# Mutating a minibinder against a bacterial CENP-V/GFA domain-containing protein

The target is a bacterial CENP-V/GFA domain-containing protein.

Target sequence: MNVKYSGQCLCGEISYSVDIEPMFTGNCHCKDCQRSSGSAFIPAMIFPEKNVAVSGEVKYFESQADSGHMHKRGFCPNCGSQLFARFSNMPGVLGIKAGTLDDSSNYVPKLDFHVGSAAPWDFMNPDLPKKKGSAQS

Starting minibinder: GKELLEALKELAKEDPKEALEILRELVEEYPEELDKYLDVFIEIYRQLIKNFENNKEAAEELLEVVYKYKEKSKNYDEFMAVIMDIAMGQ

A model of the two together, with the target as the first chain:
Amino acid sequence: MNVKYSGQCLCGEISYSVDIEPMFTGNCHCKDCQRSSGSAFIPAMIFPEKNVAVSGEVKYFESQADSGHMHKRGFCPNCGSQLFARFSNMPGVLGIKAGTLDDSSNYVPKLDFHVGSAAPWDFMNPDLPKKKGSAQS
Amino acid sequence: GKELLEALKELAKEDPKEALEILRELVEEYPEELDKYLDVFIEIYRQLIKNFENNKEAAEELLEVVYKYKEKSKNYDEFMAVIMDIAMGQ
């Protein structure tokens, strides 16, 4: 594997490596992302799952979106760190939360999305494109 | 040109897997034309996820084809933002 990205949970029991550039990078400001993270947004990287090697025992919290599809959020059961996302209607991809990267400079978001749900204290880079059509404008 | 795009959009609604096969071949032969077809890829994706258990390999193939030629596209990031909205239940 030619490692391009690596990361880990707070305690180090879960780690990952990625050998490809992401399919997508963006900051998700939706309410579910706020509640699940305890933060203003999730810095999301999306990869083909086959290109991600994961070590350690990940636990998943499953929830159903309004559409009826399942969203799975992966975390470390020892330290609680949130690392991964899986979507039933986007099979074969793995979301990685960029706050877990070993080198945080490797995260370059391309846009902010779901900004209509953003908290009033969520200070965003004004030069980053905002999602059209899915976020409240 | 435009008649082909409308025909492909209509096919995407009736037989999204056939539409995907046609688009994959077009993009693989003419990758510089990818931006012209991104809206059709979105429509195919919407149709595929309506029956995702039977269509998940096709949905993966769709994303892989577009990703493979993303450097030829000026609109790839916006395309993926729409895909992510659909995936998150929008």

All structures and binding outcomes here are computed predictions, and none comes from an experiment.

## E64Y + M84V

Could E64Y + M84V weaken the interaction with the target? Unlikely; predicted binding stays similar, and the starting design remains the template. In the binder's fifth helix, M84 reaches target F24, I46, F87, M90 and F113. The shorter valine loses I46 and F87 but keeps the rest, which may be enough hydrophobic contact. In the fourth helix, E64 only grazes target K50, and tyrosine finds no steady partner.

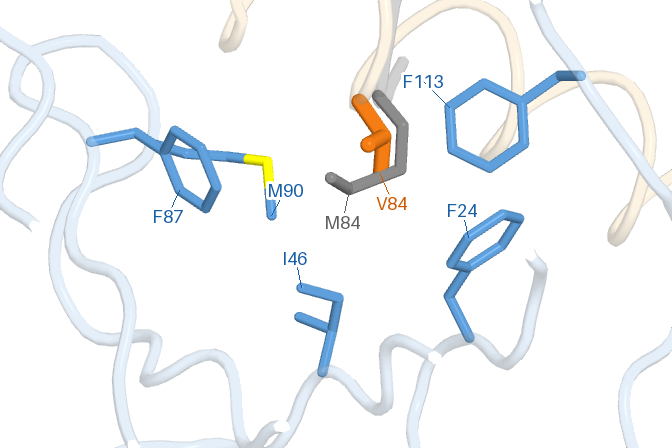
M84V beside target F24, I46, F87, M90 and F113, with the old side chain gray, the new one orange and target residues blue. Throughout, dashed lines are the polar contacts of just the one model drawn; some don't hold up in repeat predictions, and the text doesn't count them.

## Y67S + A81S + A87G

Is there any binding benefit from Y67S + A81S + A87G? No benefit and no harm are predicted, so the template stays. Binder S67 keeps target M23 but gives up tyrosine's contact with I20 and hydrogen bond to the E21 backbone. Binder S81 loses target F24, while G87 loses a backbone hydrogen bond to target H69 and only brushes F87 and M90. A new hydrogen bond from binder K70 to the target's P22 backbone may partly compensate.

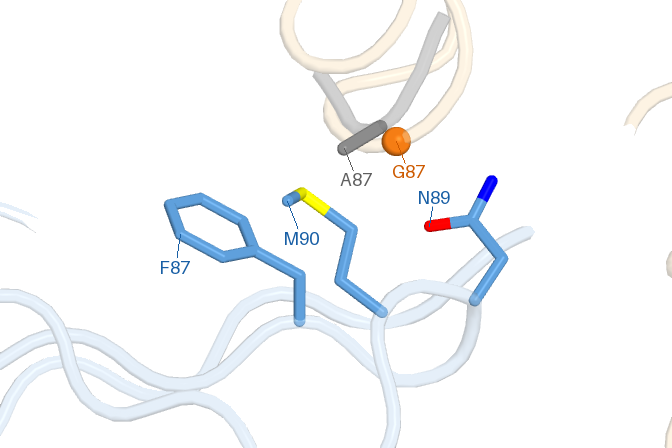
A87G near target F87, N89 and M90.

## I83R + M84Q

Could I83R + M84Q cost the binder some of its grip? Yes, the predicted grip loosens drastically, and the model cannot place the binder reliably. Both fifth-helix residues originally rest against target M90, with binder M84 also reaching the surrounding hydrophobic patch. Charged arginine and polar glutamine probably suit that greasy surface poorly, though their effects cannot be separated.

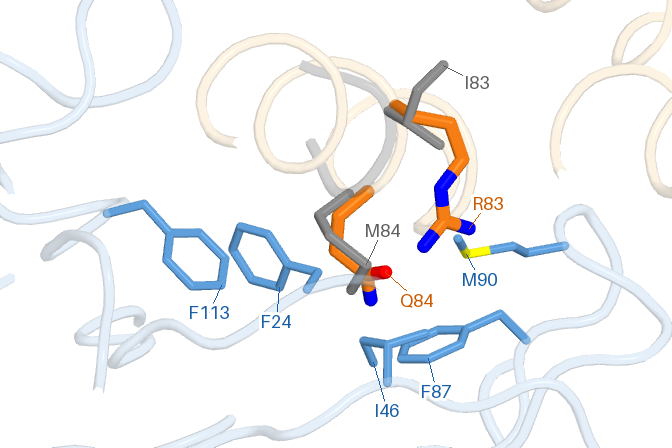
I83R + M84Q laid onto the template's pose, beside target F24, I46, F87, M90 and F113.

## V66G + V82T

Could V66G + V82T weaken the interaction? Unlikely; it is predicted to become far stronger, and this design becomes the template. Binder V82 merely grazes target K131, whereas the similarly shaped threonine has a hydroxyl that hydrogen-bonds to it. Binder position 66 has no steady target contact before or after, and I86 loses its backbone hydrogen bond to target N89. The threonine may help, but the contacts hardly explain so large a gain.

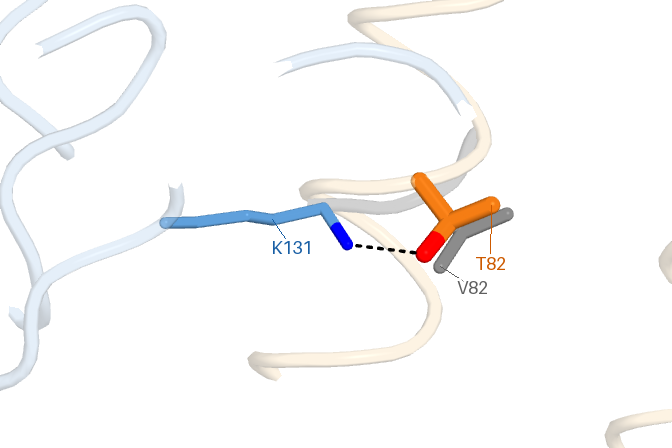
V82T beside target K131.

## Y45G + G89N

Does binding benefit from Y45G + G89N? No, the pair is a severe predicted liability, leaving no trustworthy pose. Glycine removes the hydrogen bond from Y45, in the binder's third helix, to the backbone of target N89, and may also destabilize that helix. Binder G89, in the terminal loop, lies close to target A65 and S67, where asparagine might be crowded. Either mutation could be responsible.

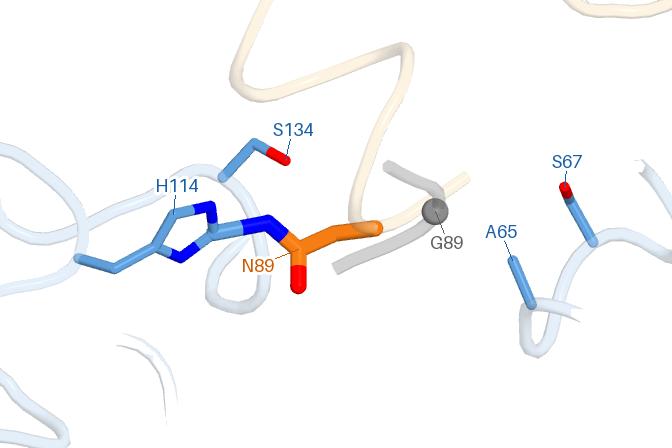
G89N near target A65, S67, H114 and S134.

## A59I + E60I

Could A59I + E60I cost the binder some grip? No, the modelled grip tightens, and both mutations join the template. These fourth-helix positions touch target P91 before and after. Two isoleucines plausibly give the nonpolar proline ring a better cover than a small alanine and a charged glutamate. Nearby, binder F52 shifts from target P91 to H69.

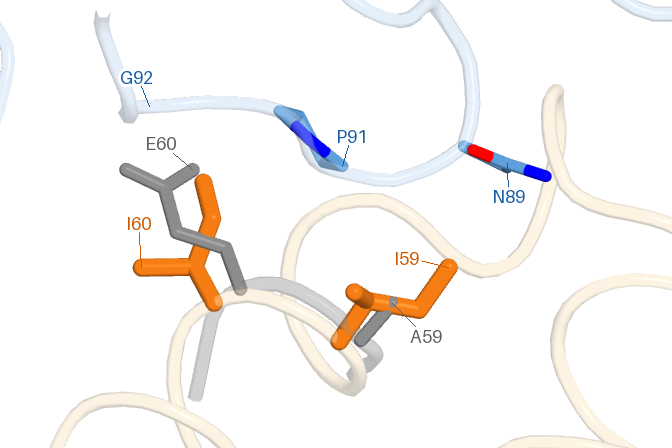
A59I + E60I beside target N89, P91 and G92.

## Y67W + Q90A

Could Y67W + Q90A weaken the interaction? Probably not; computed binding is about the same, and the template is unchanged. Binder W67 keeps target I20 and M23 and adds P48, but loses the hydrogen bond to the E21 backbone, perhaps an even trade. The binder's last residue only skims the target as either glutamine or alanine. Binder D85 gains contact with target G133 and a hydrogen bond to the S134 backbone, without evident reward.

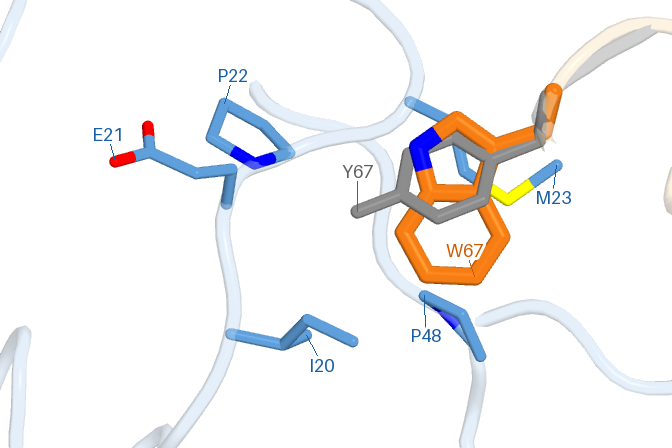
Y67W beside target I20, E21, P22, M23 and P48.

## I49K + Y67W + D85S

Is any binding benefit expected from I49K + Y67W + D85S? None; predicted binding is worse. Binder W67 makes the same trade as in the previous design, so suspicion falls on the other two mutations. Binder I49 sits against target N89, which the flexible, charged lysine scarcely reaches. Binder S85 keeps aspartate's hydrogen bond to target H114 but no longer presses against that residue.

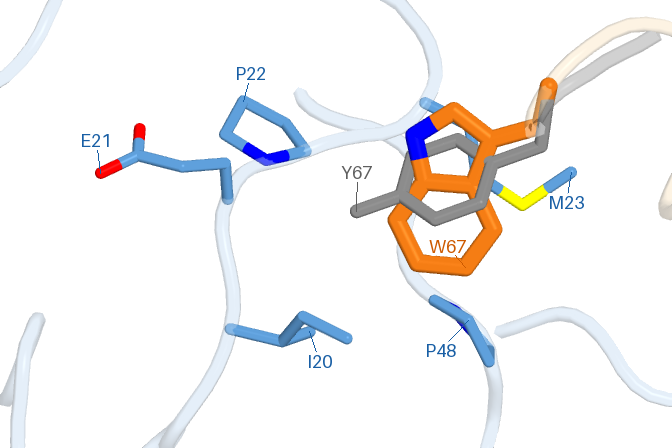
Y67W, in this triple mutant, beside target I20, E21, P22, M23 and P48.

## F52L + L63P + Y76A

Could F52L + L63P + Y76A loosen the binder's grip? Yes, the model expects a looser hold. Binder A76 loses tyrosine's packing and backbone hydrogen bond with target M23, and L52 keeps target S88 but drops H69 and N89. Binder P63 does sit against target M23 and M90, but proline tends to kink a helix. That may explain why its helix neighbours lose contacts: I60 with target P91, and Y67 with target I20 and E21. A few new contacts with target N89 and M90 apparently fail to compensate.

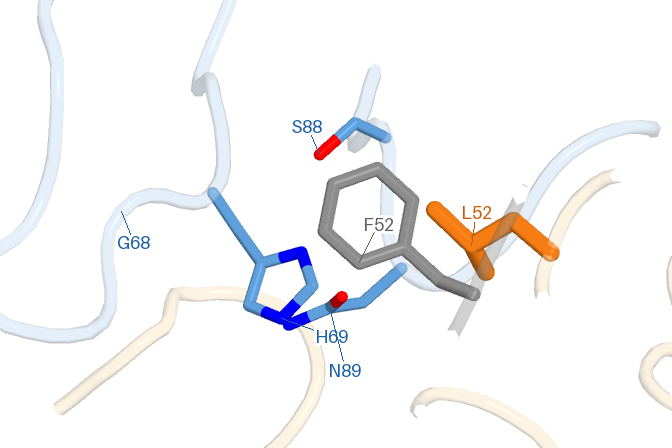
F52L near target G68, H69, S88 and N89.

## K56Y + I83Y

Could K56Y + I83Y weaken the interaction? Yes, weaker binding is predicted. Binder position 56 still rests on target P91 and position 83 on target M90, so the contacts do not explain the decline. One possibility is that a bulky ring fits poorly against this target loop.

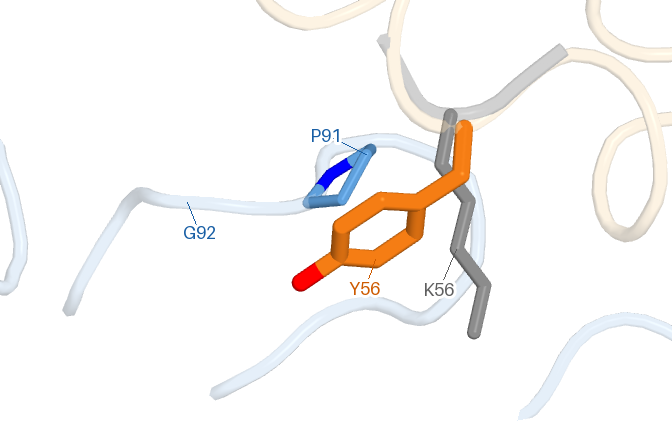
K56Y beside target P91 and G92.

## Y45W + F52S

Does Y45W + F52S bring any binding benefit? The prediction shows neither benefit nor harm, and the template stands. Tryptophan can donate a hydrogen bond as tyrosine does, and binder W45 keeps the one to target N89 while also leaning against that residue. Binder S52 exchanges phenylalanine's contacts with target H69, S88 and N89 for a hydrogen bond to the S88 backbone. A ring at 52 thus seems dispensable in this combination.

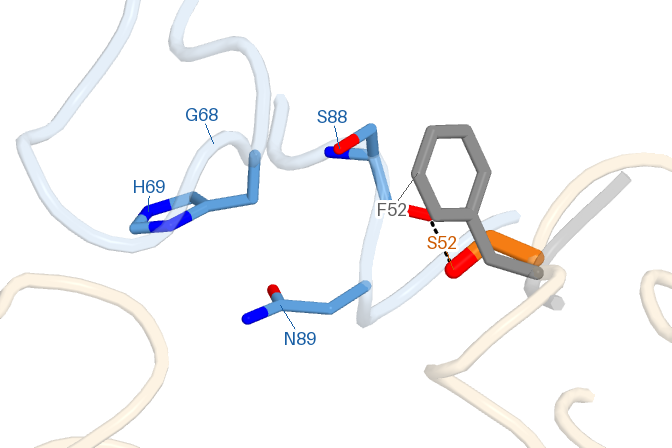
F52S near target G68, H69, S88 and N89.

## F52M + A81V

Could F52M + A81V cost the binder some grip? No, the computed grip stays much as before, and neither mutation is kept. Binder M52 leaves target H69 and S88, retains N89 and reaches P91. Binder V81 keeps target F24 and L111 and swaps K131 for F113. Both positions stay nonpolar and seem simply to redistribute their contacts.

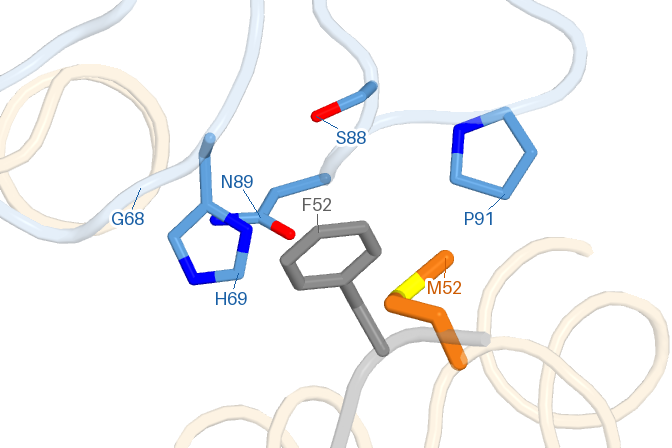
F52M near target G68, H69, S88, N89 and P91.

## I60F + M88E

Could I60F + M88E weaken the interaction? Unlikely; modelled binding remains similar, so the template holds. Binder F60 moves from target P91 to G92 and V93, staying on the same stretch of chain. At the end of the fifth helix, E88 loses methionine's contact with target C28 but keeps F87. The charge may be tolerated because it can turn toward water.

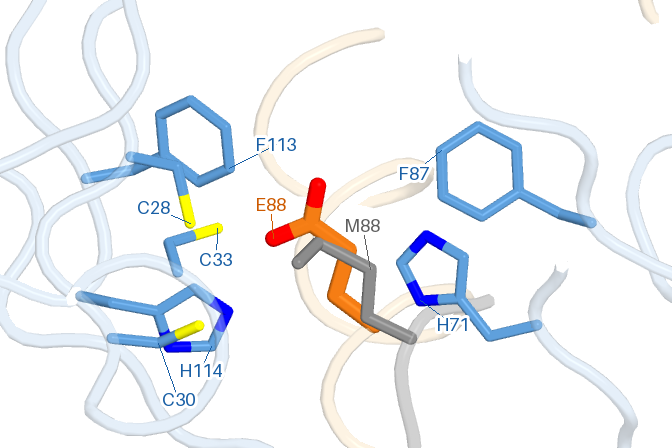
M88E near target C28, C30, C33, H71, F87, F113 and H114.

## I49R + Y76A + E78D

Is there any binding benefit from I49R + Y76A + E78D? None; this is a large predicted liability. Binder D78 forms a salt bridge with target K131, which glutamate only grazed. However, binder R49 loses isoleucine's close fit against target N89, and A76 again abandons target M23. Both losses echo earlier designs that fared worse, and they probably outweigh the charge pair.

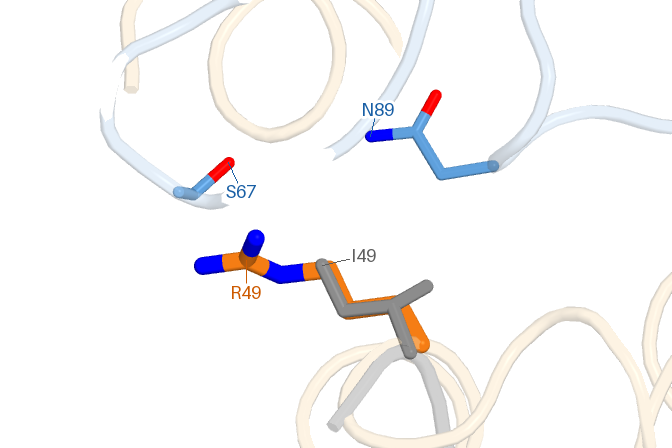
I49R near target S67 and N89.

## Y30N + F52V + I83A

Could Y30N + F52V + I83A cost the binder some grip? No, the predicted grip tightens, making this the template. Binder V52 trades target H69 and S88 for P91 while keeping N89. Binder A83 only brushes target M90, and L63 settles against target M23. Smaller side chains may let the helices seat better, consistent with the poorer designs carrying arginine or tyrosine at 83. Binder loop position 30 has no steady target contact either way, and no single mutation can be credited.

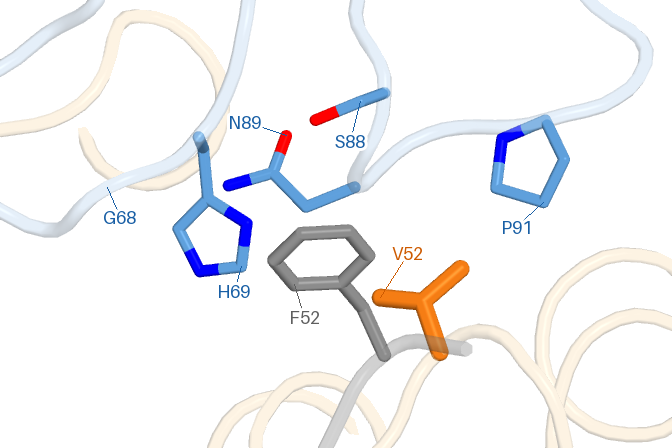
F52V near target G68, H69, S88, N89 and P91.

## Y45E + Q90R

Could Y45E + Q90R weaken the interaction? Yes, the model expects it to, and the template is retained. Binder R90 gains contacts with target C30, H114 and S134, including hydrogen bonds, but approaches the like-charged target R73. Binder E45 cannot donate tyrosine's hydrogen bond to the target N89 backbone. The fifth helix also loses contacts with target M23, F24 and K131, suggesting that gains at the tail come at the centre's expense.

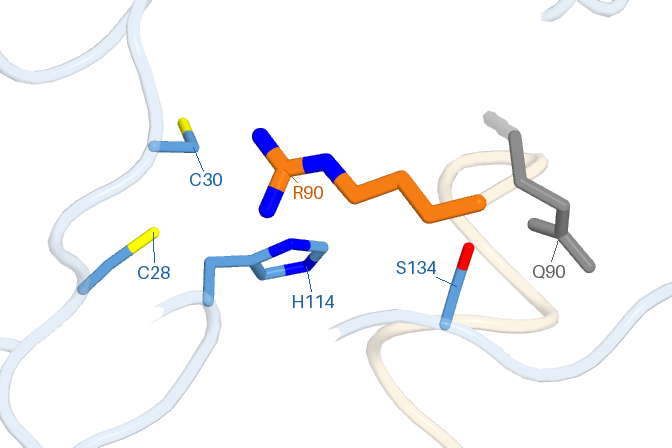
Q90R near target C28, C30, H114 and S134.

## What this target wants from a binder

The best design carries Y30N + F52V + A59I + E60I + V66G + V82T + I83A and is predicted to bind far better than the start, with a confidently modelled interface.

Final minibinder: GKELLEALKELAKEDPKEALEILRELVEENPEELDKYLDVFIEIYRQLIKNVENNKEAIIELLEVGYKYKEKSKNYDEFMATAMDIAMGQ

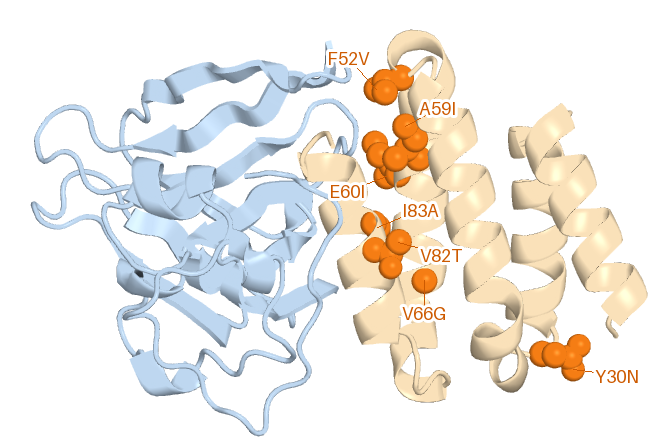
The final complex, with the target pale blue, the binder pale orange and side chains that differ from the start as orange spheres.

The predictions favor nonpolar cover for two target surfaces. Binder M80, A81, M84 and A87 meet the patch around target F24, F87 and M90, while binder V52, I59 and I60 gather around target P91, with I49 against target N89.

They also favor aromatic hydrogen-bond donors at binder positions 45 and 76, reaching the backbones of target N89 and M23. Around the edge, binder E64 and E78 pair with target K50 and K131, and binder D85 hydrogen-bonds to target H114. Binder positions 52, 67 and 88 appear more forgiving.

Designs fare worse in the model with a positive charge at binder position 49, bulk at 83, glutamine at 84, proline at 63, or no ring at 45 or 76. Each of these comes with other mutations, so they are patterns to avoid rather than isolated causes.